# Substitutions in a minibinder against a DUF2716 protein

The target is a DUF2716 domain-containing protein from Streptosporangiaceae.

Target sequence: MEEDAYMELEGAEYVKAADSFRSKFHFHPSYYSEEWPSIREPKPSFTWSLLEIMNDPIEESMEGVKVSRLQSMIEQGISVCTPPGGWVYSIDWYHEAIRFQPRSVGGSGQRRWPGSIFPDGDYYIYVSEDLSFGTFAHPWEKTLCIFGGELISLVYEGVTAIVGSPVRRDGHHIVDAE

Starting binder sequence: MDRTLEQVFHQVESYLDYRGVDVRIYPEDDSLIVELDDGSEAELSKDMTIEERMRAFKRWFRQYKRRNR

Backbone model:
Amino acid sequence: MEEDAYMELEGAEYVKAADSFRSKFHFHPSYYSEEWPSIREPKPSFTWSLLEIMNDPIEESMEGVKVSRLQSMIEQGISVCTPPGGWVYSIDWYHEAIRFQPRSVGGSGQRRWPGSIFPDGDYYIYVSEDLSFGTFAHPWEKTLCIFGGELISLVYEGVTAIVGSPVRRDGHHIVDAE
Amino acid sequence: MDRTLEQVFHQVESYLDYRGVDVRIYPEDDSLIVELDDGSEAELSKDMTIEERMRAFKRWFRQYKRRNR
Repeated sequence: MEEDAYMELEGAEYVKAADSFRSKFHFHPSYYSEEWPSIREPKPSFTWSLLEIMNDPIEESMEGVKVSRLQSMIEQGISVCTPPGGWVYSIDWYHEAIRFQPRSVGGSGQRRWPGSIFPDGDYYIYVSEDLSFGTFAHPWEKTLCIFGGELISLVYEGVTAIVGSPVRRDGHHIVDAE
Repeated sequence: MDRTLEQVFHQVESYLDYRGVDVRIYPEDDSLIVELDDGSEAELSKDMTIEERMRAFKRWFRQYKRRNR
């Protein structure tokens, strides 16, 4: 049962998943900031900066709690957006990709969710099989892009409450008129 | 350092910095040498693409972690 709900992709399956993401999102990994966020952020999408979680020394003891809450919120949102028996890819770029059923992992007696929404020096991606919703974590910009209308509606307020207002919408920097 | 080598350098450095691992990273004939504080060393060959170098590095680092745990 668990083995059917969680599959590490190898060979041609890995290549197909990675190439599909690369093609749809125009993904070009780059350390150079003029090329960030390294994808064409889809529509609809919002992107938040994660710097407030990492750079608030008064809340350093609270950083782990905020990180855990953010991850849990996103996992729940993805699970709700994914039909029963449906699949999501977890892609750790330059490594391996895992195809898993969100509704069949992370619970009692089940495997932990693969990957993360929190960048740790690599690009981390959660994306539905049809590429219609997910998350993209940028390792050097320290941002989290969330895309797909239903997923956004489920998590927008909670993410904003944790990390502040988004910095981009639909791939465009948000400019205050005031 | 050319742009390809510089990109691999910074990606490796960032990955290891996040994990708190002391490193020496330097070019040698356009390859990149990664040397950890225990003397472990990897060569990311100039004959590989950026993606191939990063995959080789992460595979080597996973093996290093198993040996030191």

All structures and binding effects here are computed, not measured.

## Arg3Trp and His10Asp

Q: Would the Arg3Trp and His10Asp variant hurt the starting binder's grip?

A: Yes, predicted binding weakens sharply. In the binder's first helix, Arg3 originally rests against target Tyr32 and forms salt bridges with Glu34 and Glu35, while binder His10 meets target Tyr31. Tryptophan cannot replace that charge pairing, but the variant has no reliable pose to confirm a cause.

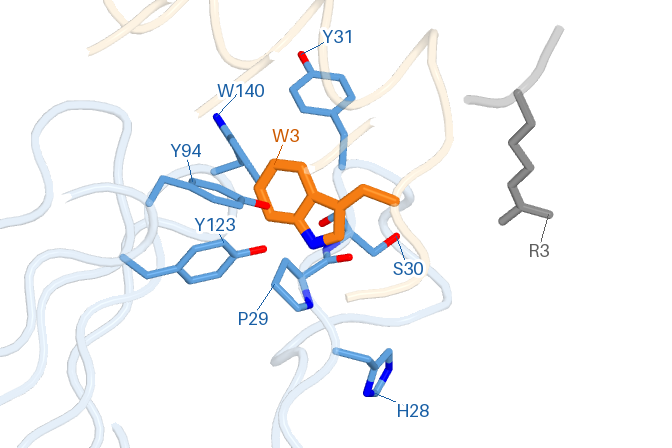
Arg3Trp overlaid on the earlier pose near target Pro29, Tyr31 and Trp140, with the old side chain gray, the new orange and target residues blue. Dashes in these pictures mark polar contacts in a single prediction; the description keeps to bonds found in a majority of the models.

## Tyr18Ile and Arg55Glu

Q: Give me a call on Tyr18Ile with Arg55Glu: keep, cut, or indifferent?

A: Cut; modelled binding is far worse. Binder Tyr18 originally lies against target Asp120, and Arg55, in the binder's second helix, touches target Tyr94 and hydrogen-bonds to Tyr14. Glutamate may suit this acidic target surface poorly, though the new contacts are uncertain.

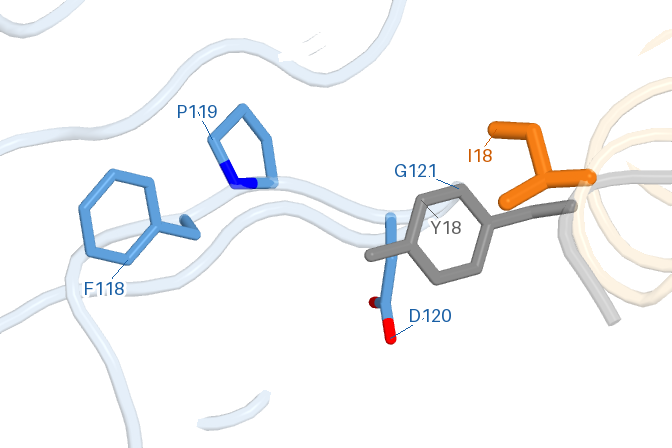
Tyr18Ile beside target Phe118, Pro119 and Asp120.

## Tyr15Lys and Ile50Val

Q: Imagine changing only Tyr15Lys and Ile50Val. How would affinity compare?

A: Predicted affinity is lower. Binder Tyr15 originally leans on target Asp122, while binder Ile50 grazes target Tyr94. Lysine's charge may not compensate for losing an aromatic ring, but the variant cannot be placed confidently.

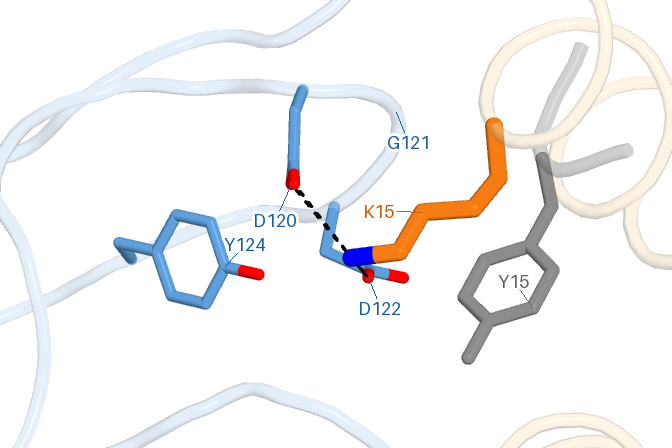
Tyr15Lys beside target Asp120, Asp122 and Tyr124.

## Tyr18Gln and Glu51Ile

Q: Will the target be bound less tightly after Tyr18Gln and Glu51Ile?

A: Yes, much less tightly in the prediction, so the starting design remains the current lead. The binder gives up the ring beside target Asp120 and the charge that pairs with target Arg22. Without a dependable pose, neither loss can be singled out.

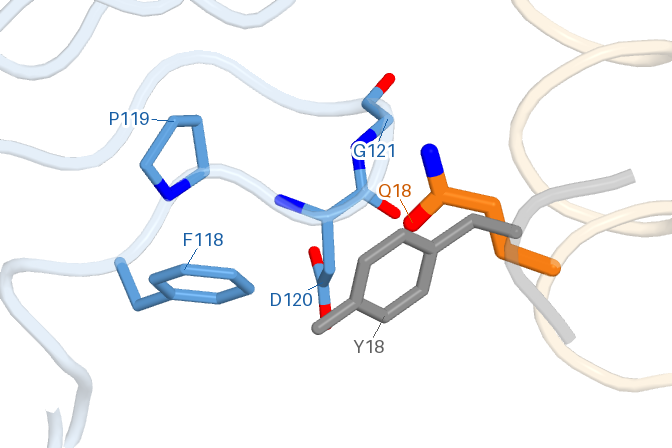
Tyr18Gln beside target Pro119, Asp120 and Gly121.

## Gln7Thr and Ile50Leu

Q: Would Gln7Thr with Ile50Leu hurt the binder's grip?

A: No, predicted binding improves, and this variant becomes the current lead. Binder Gln7 hydrogen-bonds to the target backbone at Pro29; the shorter threonine bonds at Tyr31 instead and nestles among target Pro29, Ser30, Trp93 and Trp140. Binder Leu50 settles against target Trp93 and Tyr94, where isoleucine hardly reaches. Binder Gln11 also gains hydrogen bonds to target Gly121 and Asp122. A closer fit to these loops plausibly outweighs losses elsewhere, including the salt bridge to target Arg22.

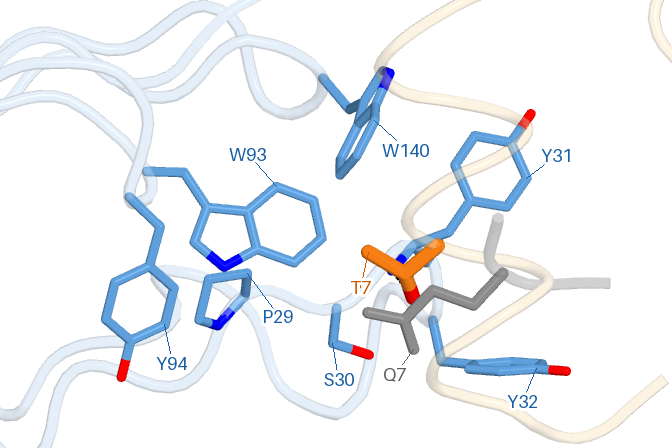
Gln7Thr among target Pro29, Ser30, Tyr31, Trp93 and Trp140.

## Thr7Met and Arg62Met

Q: Keep, cut, or indifferent on Thr7Met with Arg62Met?

A: Cut; computed binding worsens greatly. Binder Met7 keeps much of threonine's packing but loses the hydrogen bond to target Tyr31's backbone and the contact with Trp93. Binder Met62 drops arginine's salt bridge to target Glu96 and finds no lasting partner. Either lost polar contact could contribute.

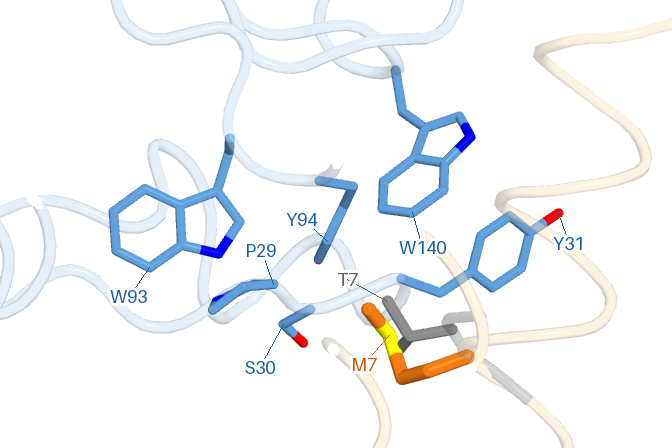
Thr7Met among target Pro29, Tyr31, Trp93 and Trp140.

## Gln11Phe and Ala42Leu

Q: How would affinity compare if the current lead gained only Gln11Phe and Ala42Leu?

A: Predicted affinity is higher, and both carry forward. Binder Phe11 gives up glutamine's hydrogen bonds but sets a ring against target Trp93, Asp122 and Trp140. An aromatic side chain plausibly suits those tryptophans. Binder position 42, on a strand, has no stable target contact before or after, though an indirect contribution remains possible.

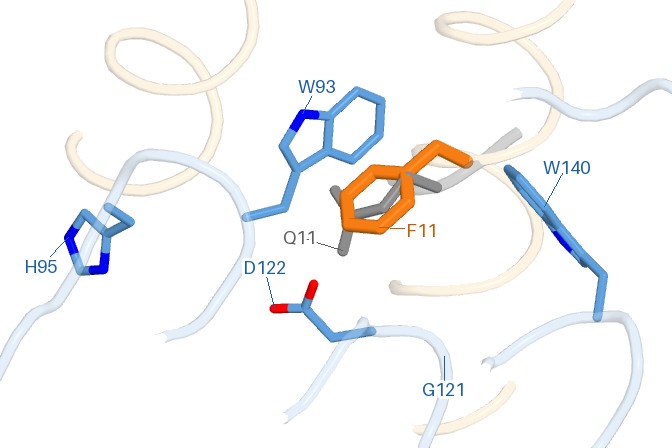
Gln11Phe beside target Trp93, Asp122 and Trp140.

## Arg3Ile and Arg55Ile

Q: Will the target be held less tightly after Arg3Ile and Arg55Ile?

A: Yes, the predicted hold is far weaker, and both are dropped. Binder Ile3 still touches target Tyr32 but cannot pair with Glu34 and Glu35. Binder Ile55 rests on target Tyr94, which Arg55 only brushes in the current lead. The missing salt bridges seem the likelier cause.

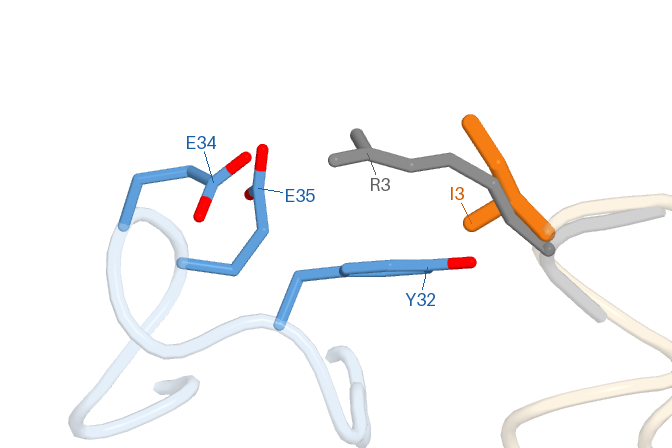
Arg3Ile beside target Tyr32, Glu34 and Glu35.

## Leu5Gln and Arg59Asn

Q: Would Leu5Gln with Arg59Asn loosen the binder's grip?

A: No, the modelled grip improves, making this the current lead. Binder Asn59 hydrogen-bonds to target His95, which arginine only skims, so the shorter polar side chain may fit better. Binder position 5 makes no persistent target contact with either residue, but its share of the gain cannot be separated.

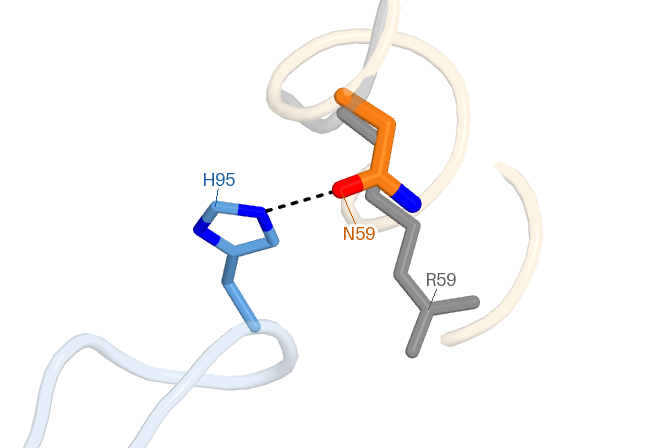
Arg59Asn beside target His95.

## Ser14Thr and Glu51Leu

Q: What is the call on Ser14Thr with Glu51Leu: keep, cut, or indifferent?

A: Indifferent; predicted binding is about flat, and the current lead stays. Binder Thr14 preserves serine's hydrogen bond to target Trp140 and adds packing there. Binder Leu51 meets target Tyr94, as glutamate does. Preserving these contacts may explain why little changes.

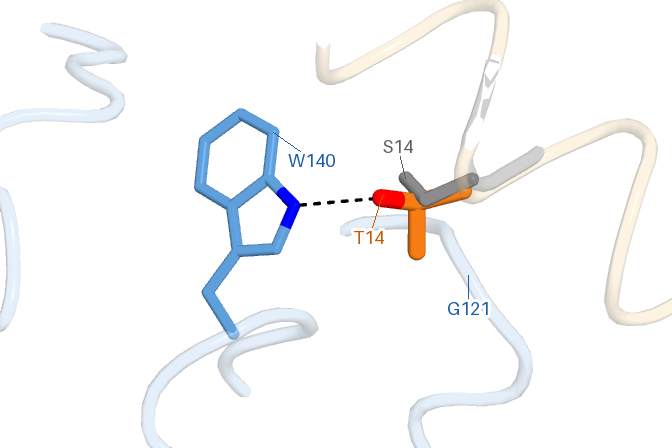
Ser14Thr beside target Gly121 and Trp140.

## Tyr18Met and Arg19Pro

Q: Imagine the current lead with only Tyr18Met and Arg19Pro added. How would affinity compare?

A: Expected affinity is lower, so neither is kept. Binder Met18 loses tyrosine's contact with target Asp120. Binder Pro19 loses arginine's salt bridge and backbone hydrogen bond to that aspartate, plus a hydrogen bond to target Tyr124. Proline may also distort the helix.

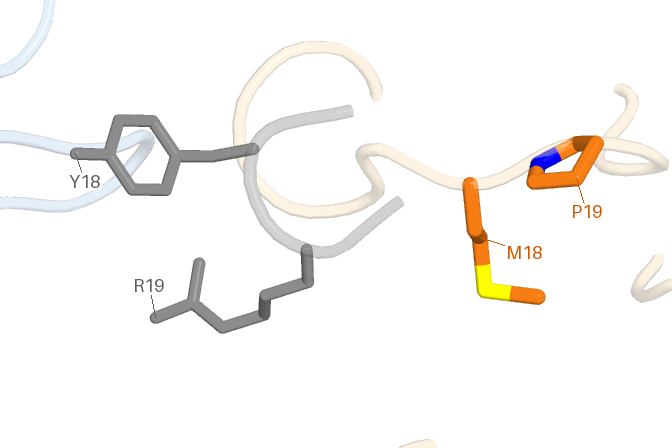
Tyr18Met and Arg19Pro, with the old binder overlaid on the new pose and no target residue near enough to draw.

## Leu50Gln and Arg62Glu

Q: Will the target be bound less tightly after Leu50Gln and Arg62Glu?

A: No, about equally tightly in the prediction; the current lead stands. Binder position 50 shifts from target Tyr94 to Trp93. Binder Glu62 loses arginine's bonds to target His95 and Glu96, while binder Thr7 gains contact with target Trp93 and Trp140. The arginine's bonds may be dispensable, or offset by the new packing.

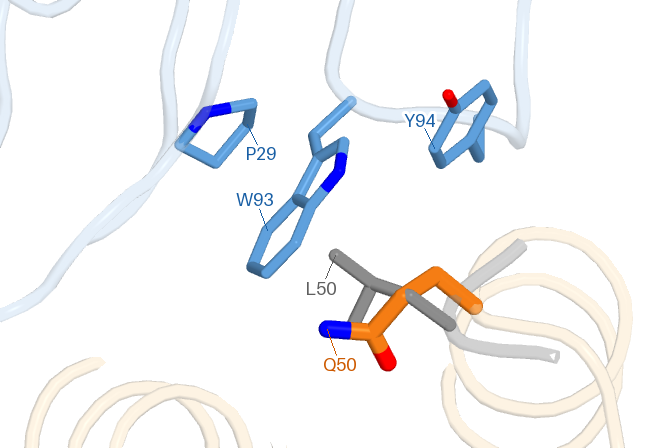
Leu50Gln beside target Pro29, Trp93 and Tyr94.

## Glu6Pro and Leu50Ile

Q: Would Glu6Pro with Leu50Ile hurt the binder's grip?

A: No, binding is predicted to hold roughly steady, and neither is adopted. Binder Pro6 stays against target Tyr32 without glutamate's hydrogen bond, and binder Ile50 trades target Tyr94 for Trp93. Proline may be tolerated because it sits near the helix's beginning.

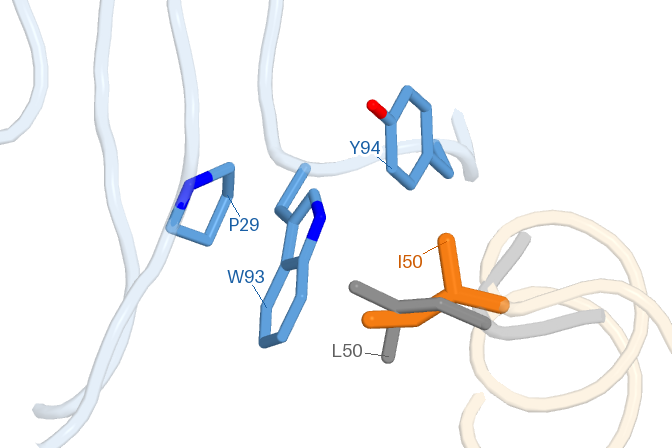
Leu50Ile beside target Pro29, Trp93 and Tyr94.

## Tyr18Lys and Glu51Leu

Q: Give me a call on Tyr18Lys with Glu51Leu: keep, cut, or indifferent?

A: Cut; predicted binding worsens. Binder Lys18 still meets target Asp120 and adds Gly121, and binder Leu51 stays on target Tyr94. However, binder Leu50 leaves that tyrosine, and binder Lys58 loses its hydrogen bond to target Trp93's backbone. Since Glu51Leu is tolerated alongside Ser14Thr, suspicion falls on replacing Tyr18.

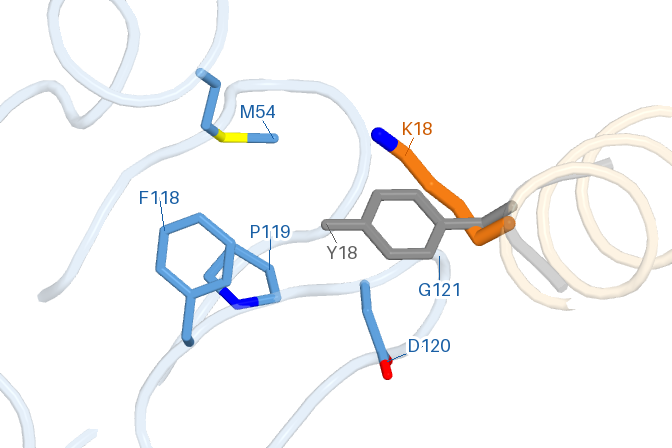
Tyr18Lys beside target Met54, Asp120 and Gly121.

## Tyr15Met and Leu50Arg

Q: How would affinity compare if the current lead gained only Tyr15Met and Leu50Arg?

A: Computed affinity is far lower, and both are dropped. The binder loses the ring against target Asp122 and replaces the leucine against target Tyr94 with a long, charged side chain. Either could disturb packing, but no trustworthy pose shows how.

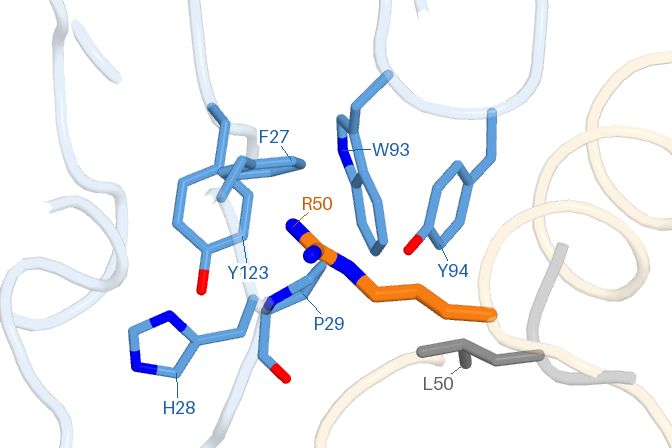
Leu50Arg overlaid on the earlier pose near target Pro29, Trp93 and Tyr94.

## What this target wants from a binder

The best design carries Leu5Gln, Gln7Thr, Gln11Phe, Ala42Leu, Ile50Leu and Arg59Asn, and is predicted to bind far better than the start.

Final binder sequence: MDRTQETVFHFVESYLDYRGVDVRIYPEDDSLIVELDDGSELELSKDMTLEERMRAFKNWFRQYKRRNR

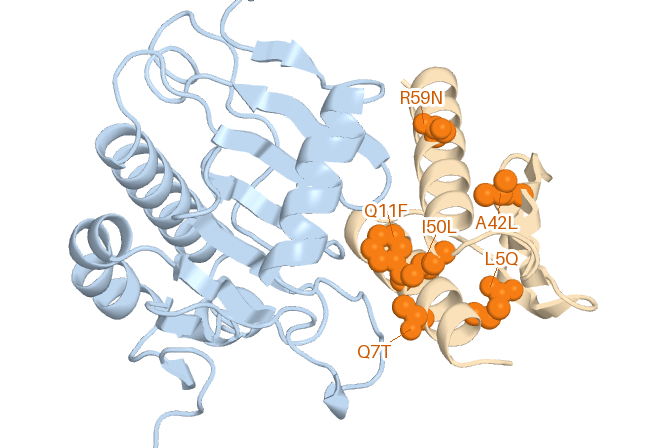
The final complex, with the target pale blue, the binder pale orange and substituted side chains as orange spheres.

Substitutions come in pairs here, so individual preferences are inferences. On the binder's first helix, the predictions favor positive Arg3 beside target Glu34 and Glu35, compact polar Thr7 at target Tyr31's backbone, and aromatic Phe11 against target Trp93 and Trp140. Binder position 14 accepts either serine or threonine. Binder Tyr15, Tyr18 and Arg19 supply rings and positive charge to the target's acidic loop around Asp120 and Asp122.

On the second helix, they favor hydrophobic Leu50 near target Tyr94 and short, polar Asn59 beside target His95. Binder Met54 covers target Trp93 and Tyr94, and binder Lys58 pairs with target Asp92 and Asp122, though neither binder position is varied.

The predictions discourage replacing binder Arg3, Tyr15 or Tyr18, and cast doubt on methionine at 7, proline at 19, arginine at 50 and replacements for Arg55.